Interviewer: The target is a RAMA domain-containing protein from Actinomycetes, with this sequence: MPKISVDDEVYAVLEDNARGFEEPNDVLRRLLLGPNRAQPRRRGSAGGSTHSPRGKLAPLIASGIIKAGDTLTHAQVRKGQTWTAVVEPDGRIKTDQGRYDYPSPALGDLTGTSVDGWRSWTHDQSGKTLHQLRQEAGTS

The starting minibinder is: SYHDVDVDEYKQILNDQYNAMKAEIRRRLGDSPEAKKLIIYVKGMFMDMMSLFMENAPKAMKKQAAAKANQ

This is the structural model for those sequences.
Amino acid sequence: MPKISVDDEVYAVLEDNARGFEEPNDVLRRLLLGPNRAQPRRRGSAGGSTHSPRGKLAPLIASGIIKAGDTLTHAQVRKGQTWTAVVEPDGRIKTDQGRYDYPSPALGDLTGTSVDGWRSWTHDQSGKTLHQLRQEAGTS
Amino acid sequence: SYHDVDVDEYKQILNDQYNAMKAEIRRRLGDSPEAKKLIIYVKGMFMDMMSLFMENAPKAMKKQAAAKANQ
């Protein structure tokens, strides 16, 4: 039975993730009205941390593995389709459809299918997938 | 202070959140093209949250085992 011991700050993040980000109605409003505009603050950090970057690429920026303004590409060569995105300073991903905290929704909205954005987005400047970069950050 | 987190329980909580969102989308929008698009979005979020947790939980366990070995 695997258990991990976490401090109060980490526990608050896990609790926030477990509650979800929004009520189902709020999710529907945001998605039906188009990609969410920049939300200055997400619900859920205990104590309302103002230093938590919103985008899940933020740790890669903080470690220096990627930089704000770097580009991401996904290509489906057999279909002749290519999509691009830009890494935002707060770790979000910007596409023609909006800004996304997470890589998989950012790509899924473009392709119209469920895709793993960590494995499917290639970071143009390194030639590596976000998954490969995340693995490298974890071993440093 | 510290909290113990059951890894399997946390994964189940994330999965339950995804299913609740998916069910609400289907309840409101049925099998419409809009529902499909929203479910793809919500599934993407769930996959990414799960992926991040699964990558970090083994590292936390390894660090805790090393700390116990030093006692």

Designer: Every structure and every effect on binding discussed here is computed, not measured.

Interviewer: What does L14F do in the binder?

Designer: Predicted binding stays about the same. Binder Leu14, in the first helix, only grazes target Asn17 and Ala18, and phenylalanine only grazes Asn17. The larger ring apparently finds nothing more to rest against, so the start remains the working design.

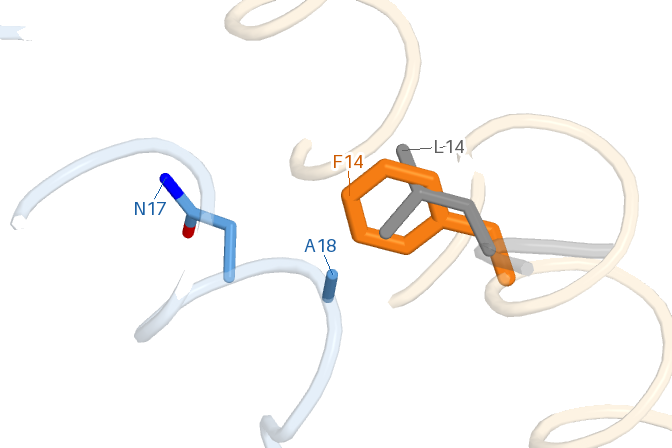
L14F beside target Asn17 and Ala18, with the old side chain gray, the new one orange and target residues blue. These views use one predicted model apiece and draw its polar contacts as dashes; the text follows the consensus of the predictions, so the two can differ.

Interviewer: And Y2W?

Designer: There is no predicted gain or loss. Binder Tyr2, in the N-terminal loop, lies against target Val6 and Asp7. Tryptophan keeps both and reaches target Ser5, but the broader contact brings no evident advantage, and tyrosine stays.

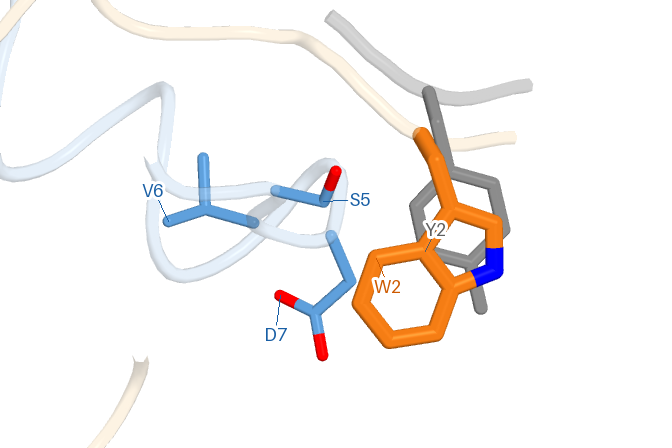
Y2W with target Ser5, Val6 and Asp7.

Interviewer: What happens with Y10E?

Designer: The prediction hardly moves. Binder Tyr10, in the first helix, sits against target Leu14 and Ala18 and hydrogen-bonds to Asn17 and the Leu14 backbone. Glutamate holds no steady contact, and the binder shifts, losing the backbone bond between its His3 and target Val6. The contacts don't explain why this costs so little. The mutant is not kept.

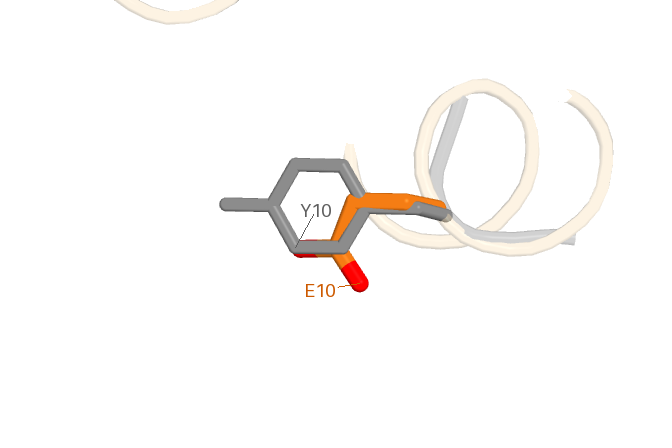
Y10E, with the old binder laid onto the new pose.

Interviewer: How about K59R?

Designer: It is neutral in the prediction. Binder Lys59, in the second helix, just brushes target Gly138, and arginine finds no lasting partner. Exchanging positive side chains at the fringe probably matters little, and lysine stays.

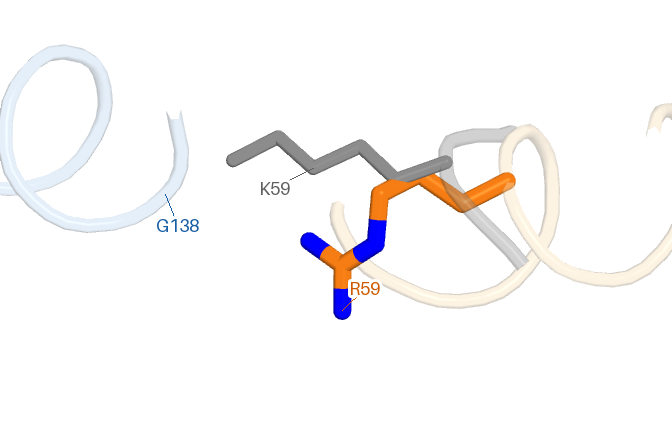
K59R near target Gly138.

Interviewer: What about R28Y?

Designer: Again, predicted binding is level. Binder Arg28, in the first helix, hydrogen-bonds to target Asn25 and leans on target Leu28. Tyrosine keeps the packing without the hydrogen bond, which suggests that bond is dispensable. The working design is still the start.

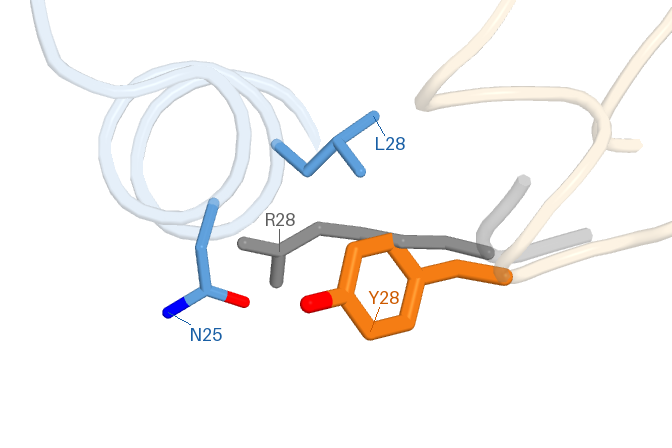
R28Y with target Asn25 and Leu28.

Interviewer: How does Q17Y/R28K/G44I fare?

Designer: It gives a large predicted loss. The mutant cannot be placed reliably on the target, so its contacts are unknown. Beforehand, binder Gln17 bonds to the backbone of target Ala18, Arg28 bonds to target Asn25, and Gly44 lies close to target Ser104 and Pro105. A branched isoleucine might not fit where glycine does, but no single substitution can be blamed. None is kept.

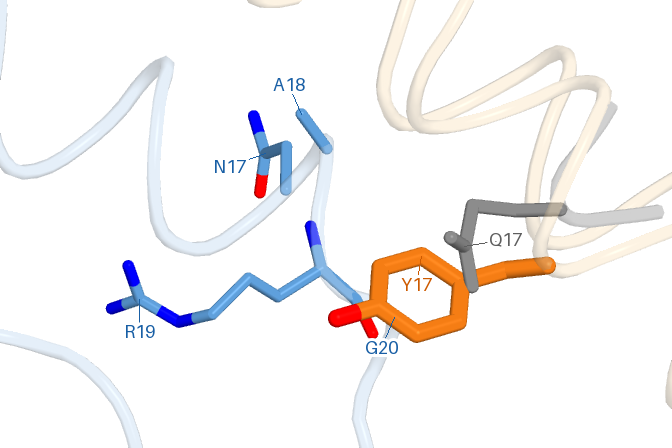
Q17Y laid onto the earlier design's pose, with target Asn17, Ala18, Arg19 and Gly20.

Interviewer: And H3K/V5I/E55D?

Designer: This brings a predicted gain and becomes the working design. Binder positions 3 and 5 lie in a short strand whose backbone pairs with target Val6 and Ile4, and that pairing survives. Lys3 gives up histidine's contact with target Asp8 but stays against Tyr11. Ile5, a carbon larger than valine, adds target Val6 to its packing with Tyr11 and Leu14. In the second helix, binder Asp55 keeps glutamate's salt bridge to target Arg134 and adds a hydrogen bond to Gln135. The credit belongs to the set as a whole.

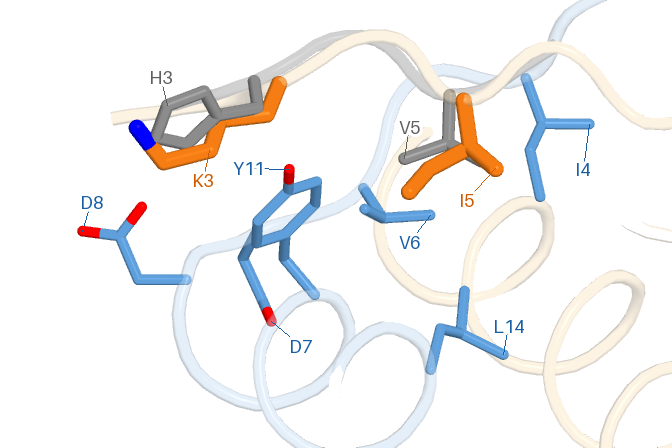
V5I and H3K with target Ile4, Val6, Asp8, Tyr11 and Leu14.

Interviewer: What does K3G/M21F/K63Q do to that design?

Designer: It makes no appreciable predicted difference. Binder Gly3 loses the backbone bond to target Val6 and the packing with Tyr11, while Gln63 loses lysine's salt bridge to target Asp7. Binder Phe21 meets target Leu28 and Leu32, where methionine meets Pro24, Val27 and Leu28. The whole pose shifts, and the contacts alone don't account for the even result. The working design stands.

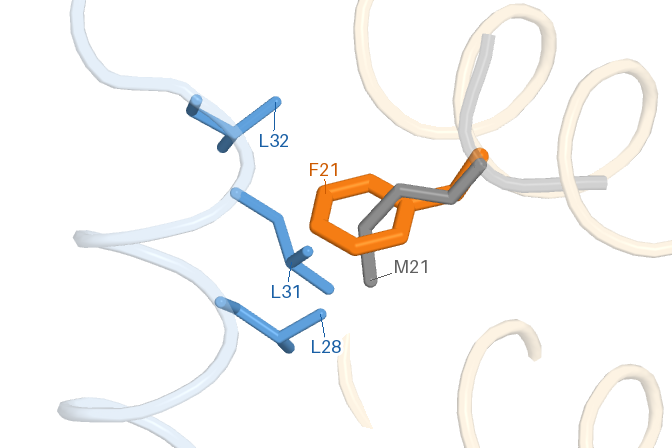
M21F with target Leu28, Leu31 and Leu32, the old binder laid onto the new pose.

Interviewer: What about L14D/R28Y/L52D?

Designer: The predicted loss is large, and no dependable bound arrangement emerges. In the working design, binder Leu14 lies near target Asn17 and Ala18, Arg28 touches target Leu32, and Leu52 rests against target Lys56 and Arg134. R28Y alone is neutral in the starting design, so suspicion falls on the aspartates, which offer little nonpolar surface and are costly to shield from water. The set is dropped.

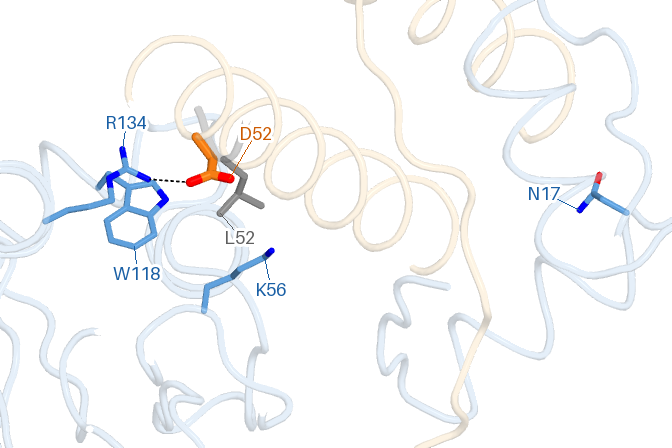
L52D with target Asn17, Lys56, Trp118 and Arg134.

Interviewer: And N56I?

Designer: That is a predicted gain. Binder Asn56, in the second helix, only skims target Val10 and Val13, whereas isoleucine packs against target Leu14. It probably extends the hydrophobic cluster that binder Ile5 and Phe53 form around that leucine. Binder Ile5 also gains contact with target Ile4, and the improvement comes even though binder Asp55 loses its salt bridge to target Arg134. N56I joins the working design.

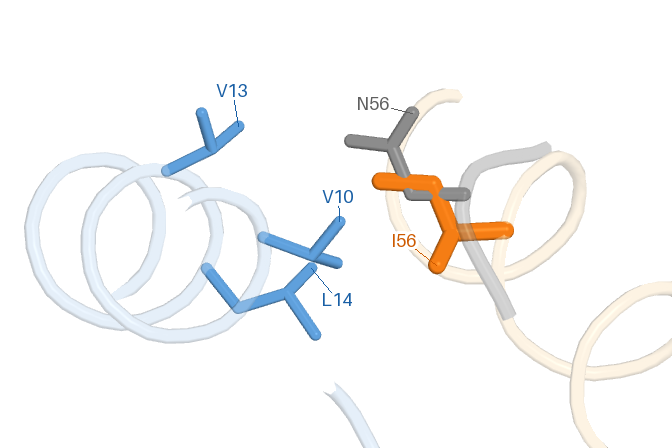
N56I with target Val10, Val13 and Leu14.

Interviewer: How does Y2L compare?

Designer: Predicted binding is essentially unchanged. Leucine covers target Val6 and Asp7, as binder Tyr2 does, and also touches Ser5. This loop position seems not to need an aromatic ring, though tyrosine is retained.

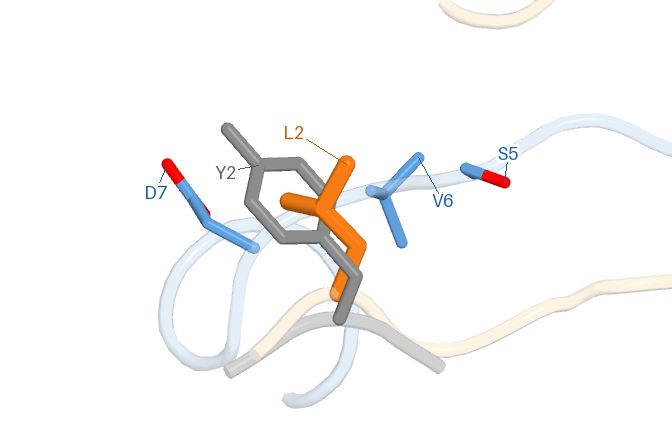
Y2L with target Ser5, Val6 and Asp7.

Interviewer: What comes of L38M/K43L/M61F?

Designer: A predicted loss, so it is set aside. All three lie in the binder's second helix. Met38 spreads from target Leu31 to Leu28 and Leu32 as well, but Leu43 retains little of lysine's contact with target Ser114, and Phe61 keeps target Ile4 while losing Pro2. Those losses may outweigh the added packing, although the substitutions cannot be separated.

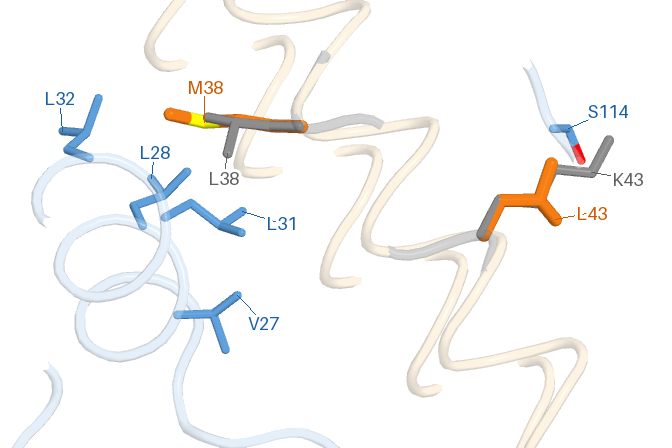
L38M and K43L with target Leu28, Leu31, Leu32 and Ser114.

Interviewer: And Y2H?

Designer: Neither a gain nor a loss is predicted. Histidine lies against target Val6 and Asp7 just as binder Tyr2 does, and is not adopted. Taken with tryptophan and leucine, it suggests a position that accepts quite different side chains.

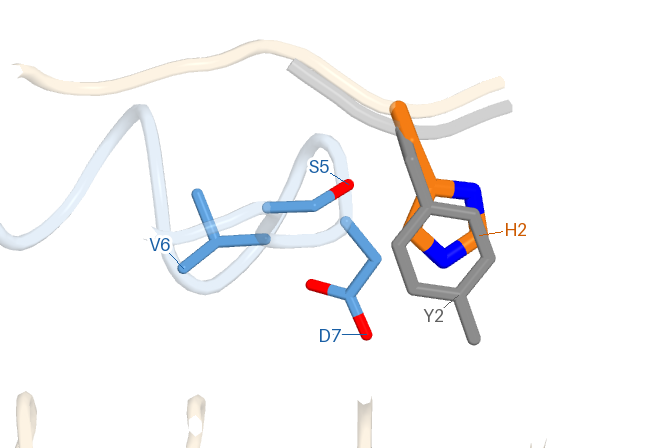
Y2H with target Ser5, Val6 and Asp7.

Interviewer: What if I5V restores the original valine?

Designer: The prediction holds steady. Binder Val5 keeps the backbone bond to target Ile4 and the same packing with Ile4, Tyr11 and Leu14. Isoleucine stays, but its extra carbon looks unnecessary here, which cautions against crediting V5I for the earlier predicted gain.

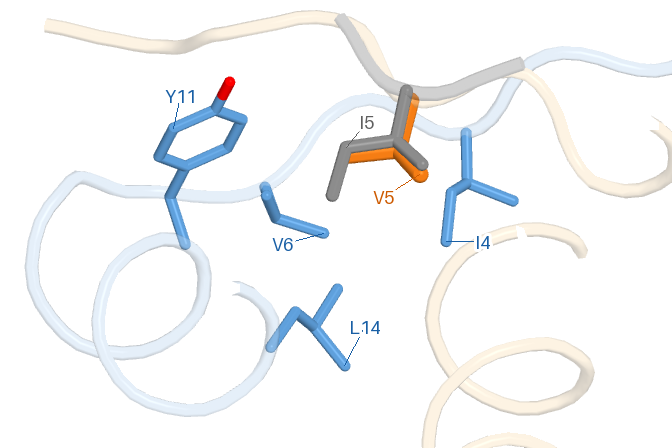
I5V with target Ile4, Val6, Tyr11 and Leu14.

Interviewer: What does S1V do?

Designer: It produces a predicted loss. Binder Ser1 hydrogen-bonds to target Asp8, while valine makes only glancing contact with target Val6, Asp7 and Asp8. Its side chain has no hydroxyl to offer the carboxylate, which is the likely cost. Serine stays.

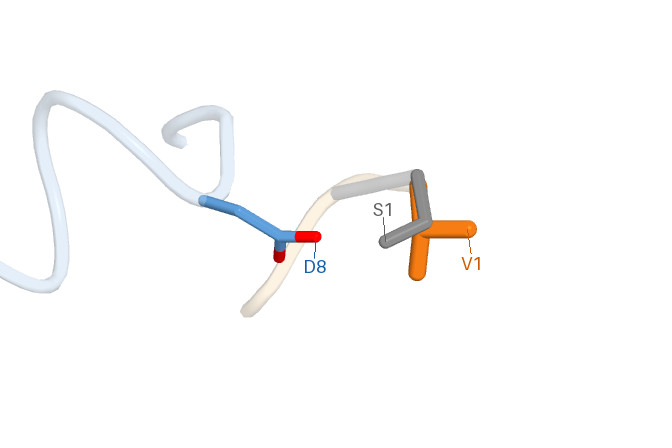
S1V beside target Asp8.

Interviewer: How about R28K/I40L/A60S?

Designer: This mutant shows a large predicted loss and is not kept. Binder position 28 has little contact with either side chain. Leu40 keeps target Gly112 and Thr113 but trades Gly108 for Ser114. Binder Ala60 rests against target Ile4, and serine loses that contact, perhaps because a hydroxyl suits the nonpolar spot poorly. These modest changes don't fully explain so large a drop.

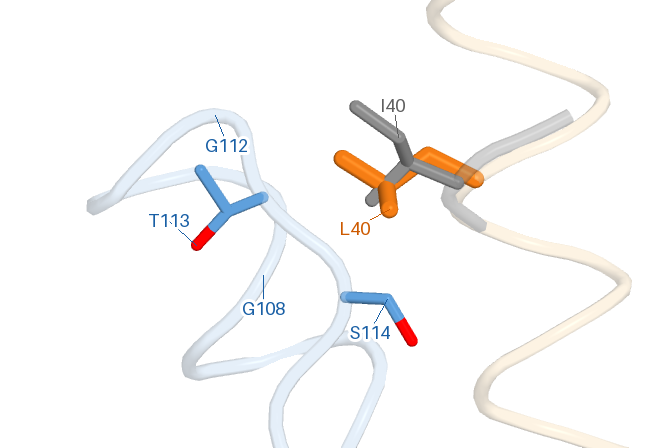
I40L with target Gly108, Gly112, Thr113 and Ser114.

Interviewer: And I5L/E24I/A60M?

Designer: The result is a predicted loss. Binder Leu5 still pairs with target Ile4 but loses Tyr11 and Leu14. Binder Ile24 reaches target Leu28, where glutamate has no steady partner, and Met60 adds target Val6 to alanine's contact with Ile4. Since valine and isoleucine both serve at position 5, branching next to the backbone may suit that strand, though this mutant doesn't isolate the effect. The working design is unchanged.

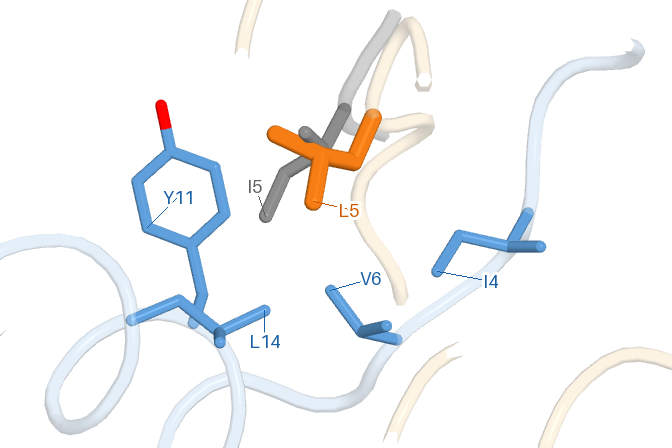
I5L with target Ile4, Val6, Tyr11 and Leu14.

Interviewer: What happens with K3I/M49Y/I56Y?

Designer: A large loss is predicted. Binder Ile3 keeps lysine's contacts with target Val6 and Tyr11. Tyr49 stays against target Asn17, Phe21 and Tyr102 and hydrogen-bonds to Tyr102, but loses Gly20 and the backbone bond to Asn17. Binder Tyr56 leaves target Leu14 for Ile4, Val6 and Val10, while binder Ile5 loses its packing with target Ile4 and Leu14. The bulky rings plausibly disrupt the hydrophobic cluster, but their separate effects are unknown. None is carried forward.

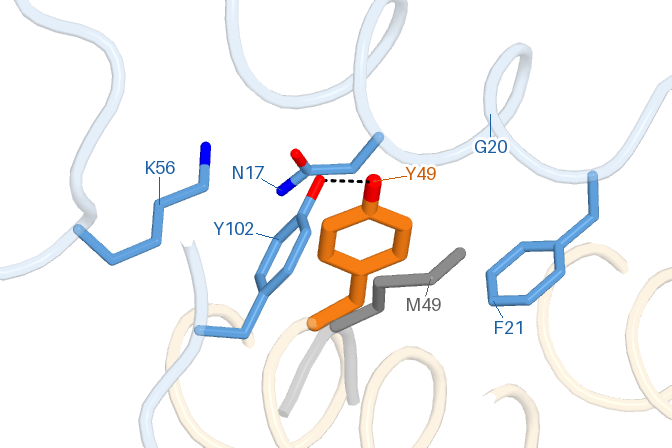
M49Y with target Asn17, Gly20, Phe21, Lys56 and Tyr102.

Interviewer: Which design comes out best overall?

Designer: The one carrying H3K/V5I/E55D/N56I, with a large predicted gain over the start and a confidently modelled interface. Its sequence is: SYKDIDVDEYKQILNDQYNAMKAEIRRRLGDSPEAKKLIIYVKGMFMDMMSLFMDIAPKAMKKQAAAKANQ

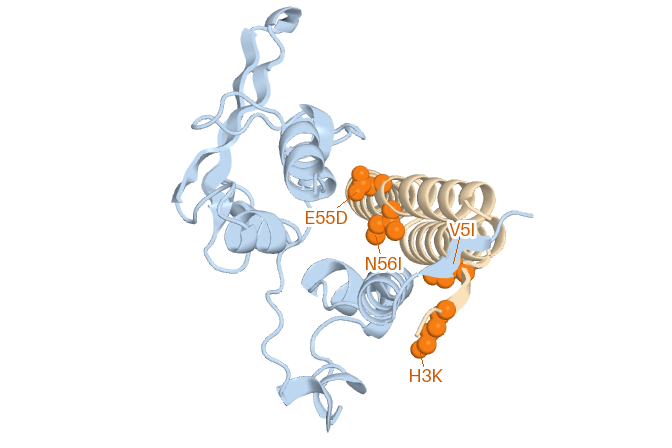
The whole final complex, with the target pale blue, the binder pale orange and side chains that differ from the start as orange spheres.

Interviewer: So what does this target want from a binder?

Designer: The predictions favor a short binder strand paired with the backbone of target Ile4 and Val6, with isoleucine or valine at binder position 5 and a hydrogen-bonding serine at position 1 for target Asp8. They also favor well-fitted nonpolar side chains around target Ile4 and Leu14, supplied by binder Phe53, Ile56, Ala60 and Met61. Of those four, only Ile56 is supported by a single substitution.

The rest of the modelled interface runs along the helices. Binder Met45 and Met49 cover target Phe21 and Tyr102, binder Ile40 lies against target Gly108, Gly112 and Thr113, and binder Asp48 hydrogen-bonds to target Ser104. Binder positions 2 and 59 look tolerant, and more contact does not by itself bring a predicted gain.

The predictions argue against valine at binder position 1. With less certainty, because these come in combinations, they also disfavor aspartate at 14 and 52, leucine at 5 and 40, isoleucine at 44, tyrosine at 49 and 56, and serine or methionine in place of Ala60.